Shaping a nanobody against a fungal glutaredoxin

A phenylalanine, set between the two cysteines of a Cys-Pro-Phe-Cys motif, was the landmark of this mostly helical site. The target was a glutaredoxin domain-containing protein from a fungus of uncertain classification, and the binder was a nanobody. All structures and effects described here were predicted by modelling, and none was checked by experiment.

Target sequence: MPVKKLLLDLIQKNSTMVFSKSYCPFCNTAKKALSQHKYDFKALELDLEPNGDKIQAQLQALTGQTTVPNIFINQKHIGGCDALLKKLSLENV

Starting nanobody: EVQLVESGGGLVQTGGSLRLSCTASGSSISLLNMGWYRQVPGTQYELVAGISSGGNILYEDSVKGRFTISRDNAKNTLYLQMNSLKPEDTGMYYCAGQFDGSAKASWGQGTQVTVSS

Predicted starting complex, target first:
Amino acid sequence: MPVKKLLLDLIQKNSTMVFSKSYCPFCNTAKKALSQHKYDFKALELDLEPNGDKIQAQLQALTGQTTVPNIFINQKHIGGCDALLKKLSLENV
Amino acid sequence: EVQLVESGGGLVQTGGSLRLSCTASGSSISLLNMGWYRQVPGTQYELVAGISSGGNILYEDSVKGRFTISRDNAKNTLYLQMNSLKPEDTGMYYCAGQFDGSAKASWGQGTQVTVSS
């Protein structure tokens, strides 16, 4: 199965999907922000995945984004940490 | 290449205050996602406070109302004002910065904060 199908399945199956690297502090910032705003999310740690480099290349092809965190909410590409924090600040409760 | 140097750590009593500084070179901090992270030996880094390149701020729940992150673009410096310090705030505090489009973050060397009872 192509890496693209795996990627699209992850995005489809999870209301919030975070493509992450375990050593990235700004991935941790994004996850904290999601938790504080009560989002249920799935994270995939690309540095720990056997095909992580291929998945990241496919994310770049799909979204134009080369960085982590790479975040999808309700199948919509949100972007990285700055984009997420901006979105969440506008959702104030 | 971005280089980050922290300062301002030290020993302080419960209820005291410290101000941490992180001076950047090699880039304007206005172009960086930046944050303060802390680590107790044997554990993972935990976010303390972050500020995105666009100025959006996030705090760890346990520090909200006590800590304030800020930046001074003219001095190319990130700050963390820590008030009402508790023993559980003890740890090595690191500054991290990353271009929003970069694959890697830059880290400082860390500055020790020790809060005695």
């Amino acid at each position: 199965m192509p890496v693209k199908k795996l990627l699209l399945d992850l995005i489809q199956k999870n209301s919030t999907m975070v493509f992450s690297k375990s050593y990235c502090p700004f991935c941790n910032t994004a996850k904290k922000a999601l938790s504080q705003h009560k989002y249920d999310f799935k994270a995939l740690e690309l540095d720990l995945e056997p095909n992580g480099d291929k998945i990241q290349a496919q994310l770049q092809a799909l979204t134009g984004q080369t960085t982590v965190p790479n975040i999808f909410i309700n199948q919509k590409h949100i972007g990285g940490c700055d984009a997420l924090l901006k979105k969440l600040s506008l959702e104030n409760v | 290449e971005v280089q980050l140097v922290e300062s301002g750590g030290g020993l302080v009593q419960t209820g005291g205050s410290l101000r941490l500084s992180c001076t950047a070179s090699g880039s304007s901090i206005s172009l960086l996602n930046m944050g303060w992270y802390r680590q107790v030996p044997g554990t993972q880094y935990e976010l303390v406070a972050g500020i995105s390149s666009g100025g959006n701020i996030l705090y760890e729940d346990s520090v909200k109302g006590r800590f304030t992150i800020s930046r001074d673009n003219a001095k190319n410096t990130l700050y963390l004002q820590m008030n009402s310090l508790k023993p559980e705030d003890t740890g090595m505090y690191y500054c991290a910065g990353q271009f929003d489009g970069s694959a890697k973050a830059s880290w400082g060397q860390g500055t020790q904060v020790t809060v005695s009872s």

Residues were numbered sequentially along each chain, without an antibody scheme. At the start, the nanobody's CDR1 and CDR3 loops met the target's F26, CDR2 reached its D82 and L85, and framework residues lay against its P25, T29 and K32. Each mutant was made from, and compared with, the best nanobody so far, called the working design.

1. With A to E at position 96, the nanobody was predicted to bind worse. This CDR3 alanine had rested against the target's F26, and the mutant had no reliable pose. A longer, charged side chain probably suited that nonpolar spot poorly. Alanine stayed.

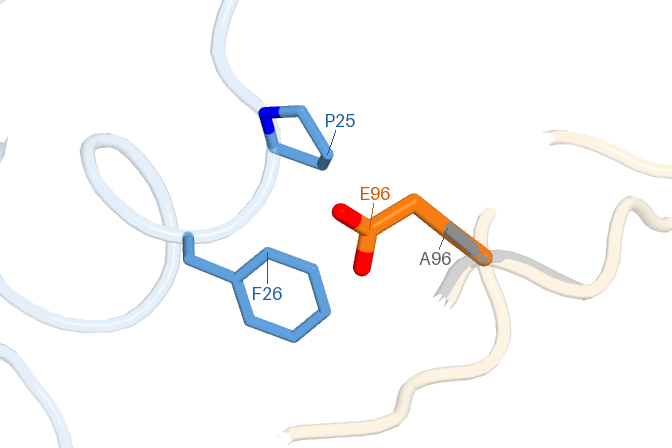
A to E at position 96, overlaid on the earlier pose near P25 and F26, with the old side chain gray, the new one orange and target residues blue. Dashes in these pictures mark polar contacts in a single prediction; the description keeps to bonds found in a majority of the models.

2. A to G at position 105 gave a likely poorer binder. The CDR3 alanine had touched the target's P25, and with glycine the complex could not be modelled confidently. Losing the methyl group may have removed a useful contact or loosened the loop. Alanine was retained.

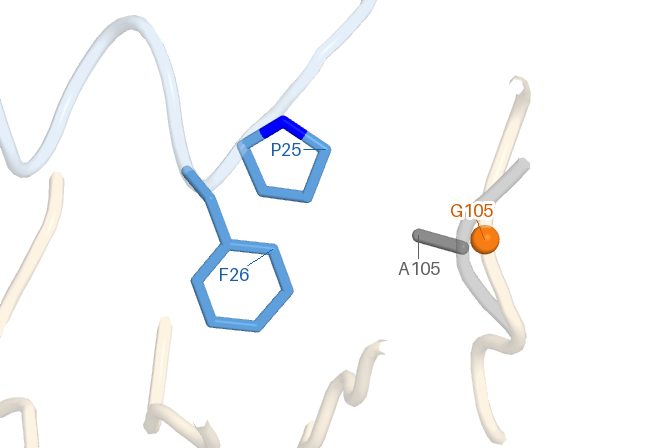
A to G at position 105, overlaid on the earlier pose near target P25 and F26.

3. For N to M at position 33, the binding outlook was strongly positive. In CDR1, asparagine had touched only the target's F26, whereas methionine also reached C81 and D82. Its flexible, nonpolar chain plausibly filled the space between them. In CDR2, S53 took over hydrogen bonding to target D82 from S52, and N56 gained a bond to target S89. This became the working design.

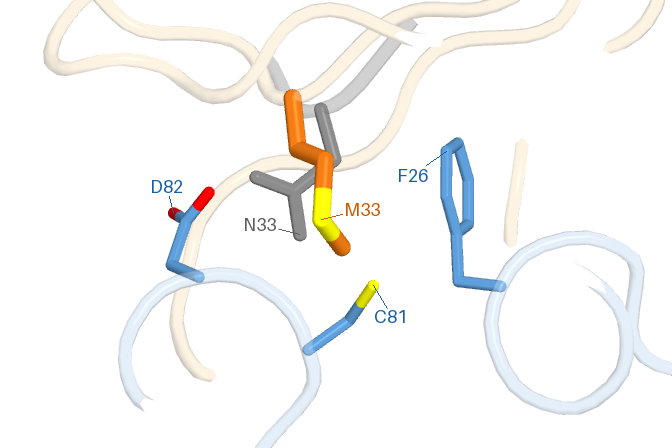
N to M at position 33, with target F26, C81 and D82.

4. With S to K at position 52, predicted affinity came out far behind. The CDR2 serine had fitted against the target's D82 and L85, and lysine left no dependable pose. Despite the acid nearby, there was probably too little room for so long a side chain. Serine stayed.

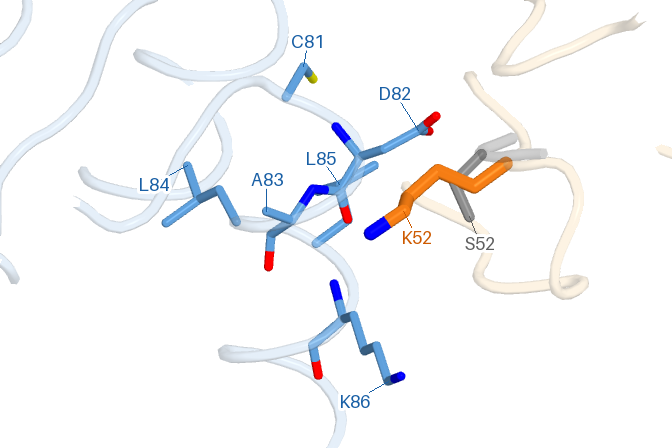
S to K at position 52, overlaid on the earlier pose beside target C81 through K86.

5. After N to S at position 56, the nanobody was expected to bind about equally well. Both CDR2 residues touched the target's L85 and hydrogen-bonded to its S89, so either small polar group seemed adequate. Binder A105 lost contact with target P25 at no evident cost. Asparagine was kept.

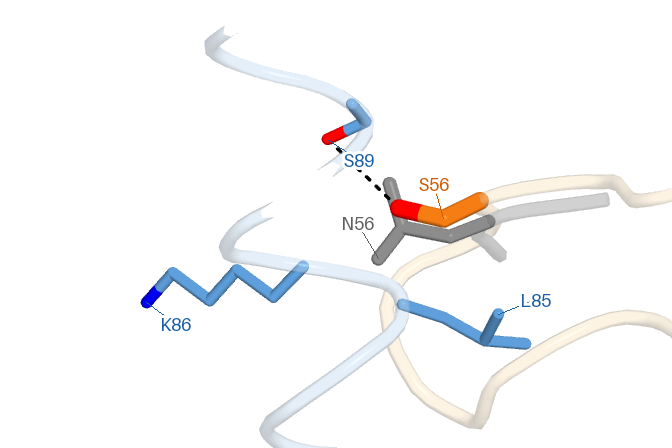
N to S at position 56, with target L85, K86 and S89.

6. A to L at position 96 made a likely much poorer binder. Alanine now lay against the target's P25, and leucine gave no trustworthy pose. Since nonpolar leucine had fared badly as well as glutamate, side-chain length looked like a shared problem. The replacement was dropped.

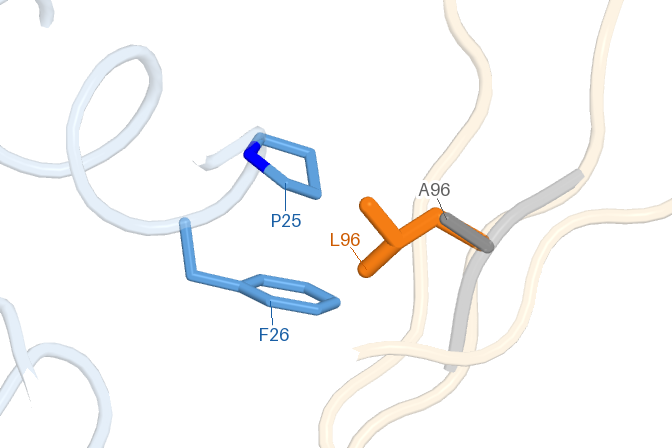
A to L at position 96, overlaid on the earlier pose near target P25 and F26.

7. The binding outlook for S to K at position 53 was neutral. This CDR2 serine had hydrogen-bonded to the target's D82 through both side chain and backbone. Lysine kept only the backbone bond and formed no salt bridge, suggesting that the hydroxyl was dispensable. The working design was unchanged.

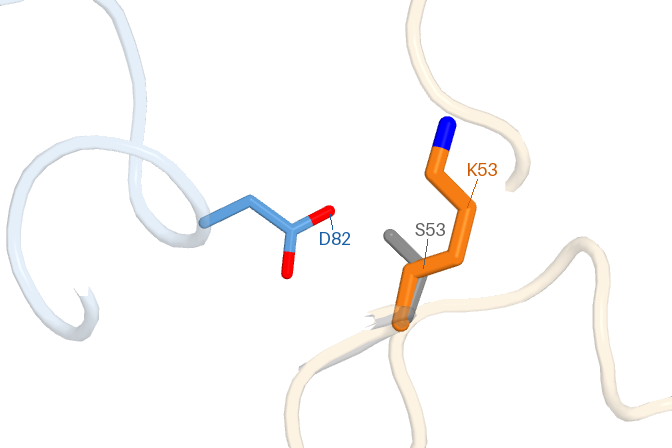
S to K at position 53, with target D82.

8. With S to N at position 53, modelled affinity came out behind. Asparagine lost both bonds and only grazed the target's D82, although binder S52 regained a bond to it. Set beside the lysine mutant, this hinted that the backbone bond mattered more at this stage. Serine remained.

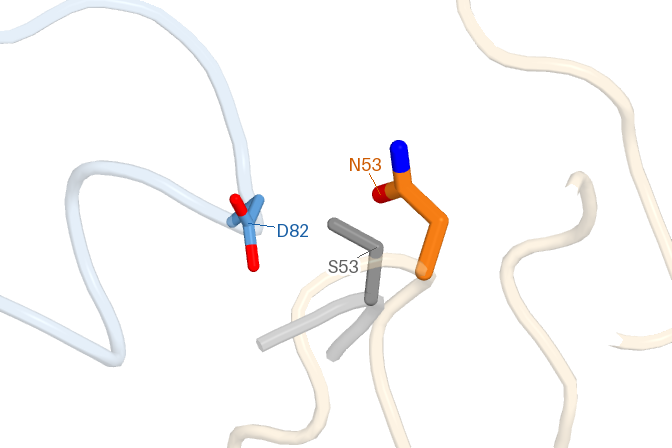
S to N at position 53, with target D82.

9. Given L to G at position 32, the nanobody was predicted to bind better. The CDR1 leucine had made no lasting contact, glycine merely brushed the target's D82, and binder M33 stopped packing against that aspartate. These contacts did not explain the gain, though glycine may have let the loop settle differently. It was carried forward.

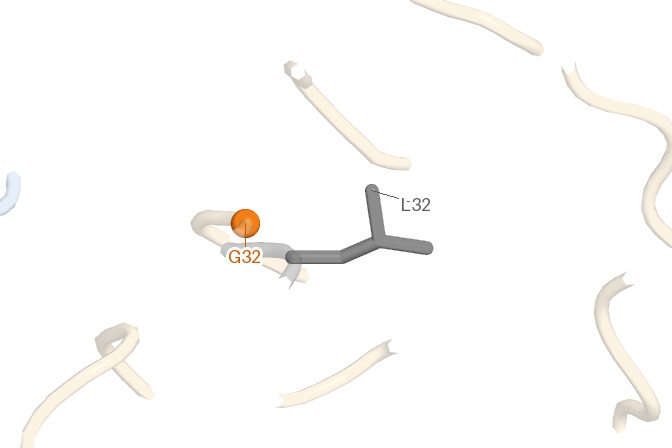
L to G at position 32, with no target residue close enough to be drawn.

10. G to F at position 97 produced a likely much poorer binder. Like the glycine, the new CDR3 ring scarcely met the target's F26. Elsewhere, binder S52 traded its contact with target L85 for a bond to D82, and binder D100 came close to that same like-charged aspartate. The bulk may have distorted the loop, so glycine stayed.

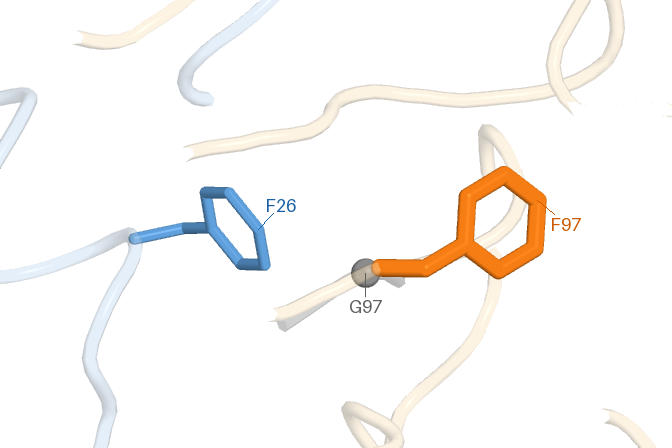
G to F at position 97, with target F26.

11. For M to E at position 33 together with G to S at position 101, the binding outlook was strongly negative. Methionine had nestled against the target's F26, C81 and L85, while the CDR3 glycine skimmed its T66 and T67. No confident complex emerged. An acid in a nonpolar patch beside target D82 was a plausible cause, but the replacements were not tested apart. Neither was kept.

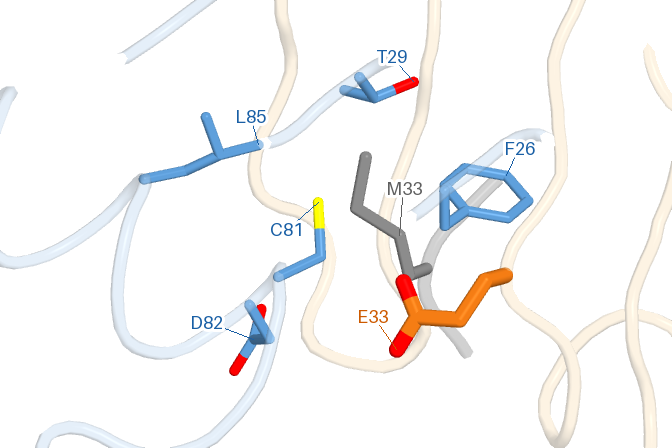
M to E at position 33, with target F26, T29, C81, D82 and L85.

12. With L to I at position 58, computed affinity came out ahead. In CDR2, leucine had touched the target's T29, K32 and A33. Isoleucine gave up T29, kept the others and added Q36 and L85. Branching nearer the backbone apparently fitted these helices better, and isoleucine entered the working design.

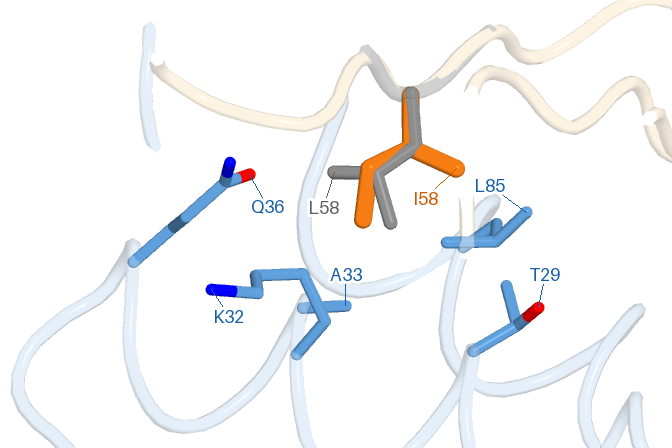
L to I at position 58, with target T29, K32, A33, Q36 and L85.

13. After G to S at position 54, the nanobody was predicted to bind about as well as before. Neither residue at this CDR2 position held a steady contact with the target, so the hydroxyl presumably had nothing to contribute. Glycine was retained.

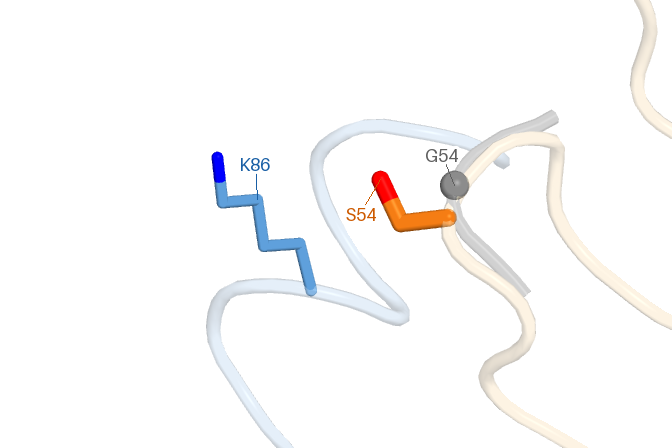
G to S at position 54, with target K86.

14. M to N at position 33, combined with N to S at position 56, gave a likely much poorer binder. Methionine had covered the target's F26, C81 and L85, and asparagine had touched L85 and bonded to S89. The mutant had no convincing pose. Mutants 3 and 5 pointed to the loss of methionine as the likelier cause, though they came from earlier backgrounds. Both replacements were discarded.

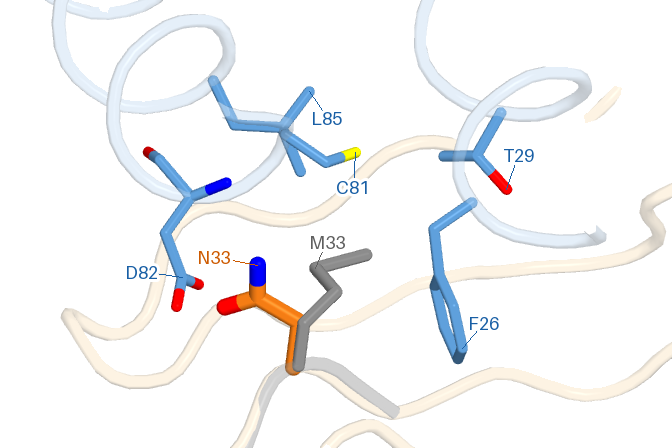
M to N at position 33, overlaid on the earlier pose near target F26, T29, C81, D82 and L85.

15. The binding outlook for A to V at position 96 with F to D at position 99 was positive. In CDR3, valine touched both P25 and F26 of the target, where alanine had lately touched only F26. Being shorter than leucine or glutamate, it may have filled the space without crowding. Position 99 made no steady contact either way, and binder S53 lost its bonds to target D82. Neither replacement could be credited alone, and both were carried forward.

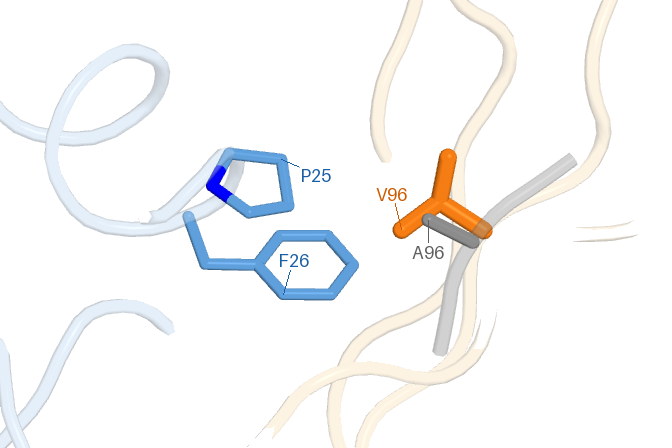
A to V at position 96, with target P25 and F26.

16. With M to R at position 34 and G to A at position 35, predicted affinity came out ahead. In CDR1, position 34 hardly touched the target's F26 before or after. At position 35, alanine pressed against the ring that glycine had only grazed. The added methyl offered a possible explanation, but it was not tested alone. Both replacements were kept.

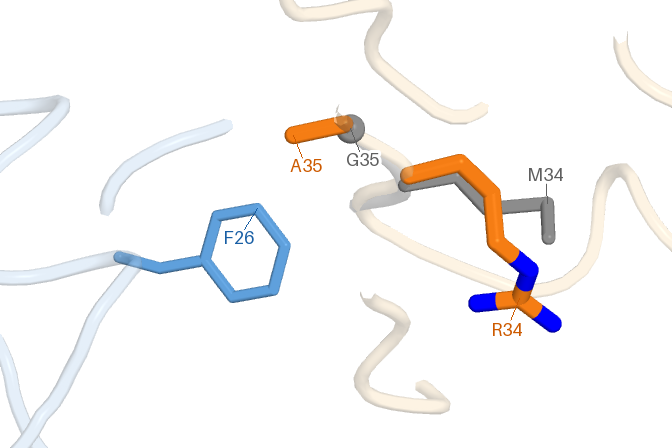
M to R at position 34 and G to A at position 35, with target F26.

Mutant 16 was the best design overall, with a confidently modelled interface and far better predicted binding than the start. It carried G32, M33, R34, A35, I58, V96 and D99.

Final nanobody: EVQLVESGGGLVQTGGSLRLSCTASGSSISLGMRAWYRQVPGTQYELVAGISSGGNIIYEDSVKGRFTISRDNAKNTLYLQMNSLKPEDTGMYYCVGQDDGSAKASWGQGTQVTVSS

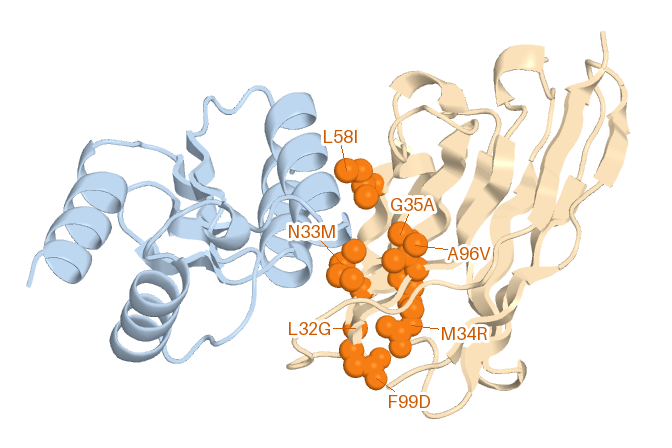
The final complex, with the target pale blue, the binder pale orange and side chains that differ from the start as orange spheres.

The predictions favored close, mostly nonpolar packing around the target's P25 and F26. Binder position 33 did best with methionine, which spanned target F26, C81, D82 and L85. Compact side chains completed the patch, with alanine at binder positions 35 and 105 and valine at 96, alongside the unvaried Q98 and W107. Glycine was preferred to leucine at binder position 32.

Along the helices, the models favored isoleucine at binder position 58, a small residue at 52 and a small polar one at 56, facing target S89. Framework contacts persisted but were never varied: Y37 bonded to target P25 and T29, E60 formed a salt bridge with target K32, and D61 bonded to target Q36.

The predictions argued against long or bulky side chains at binder positions 52, 96 and 97, asparagine at 53, glycine at 105 and polar residues at 33. Offering lysine to the target's D82 brought no predicted gain, so fitting the shape of this site appeared to matter more than matching that charge.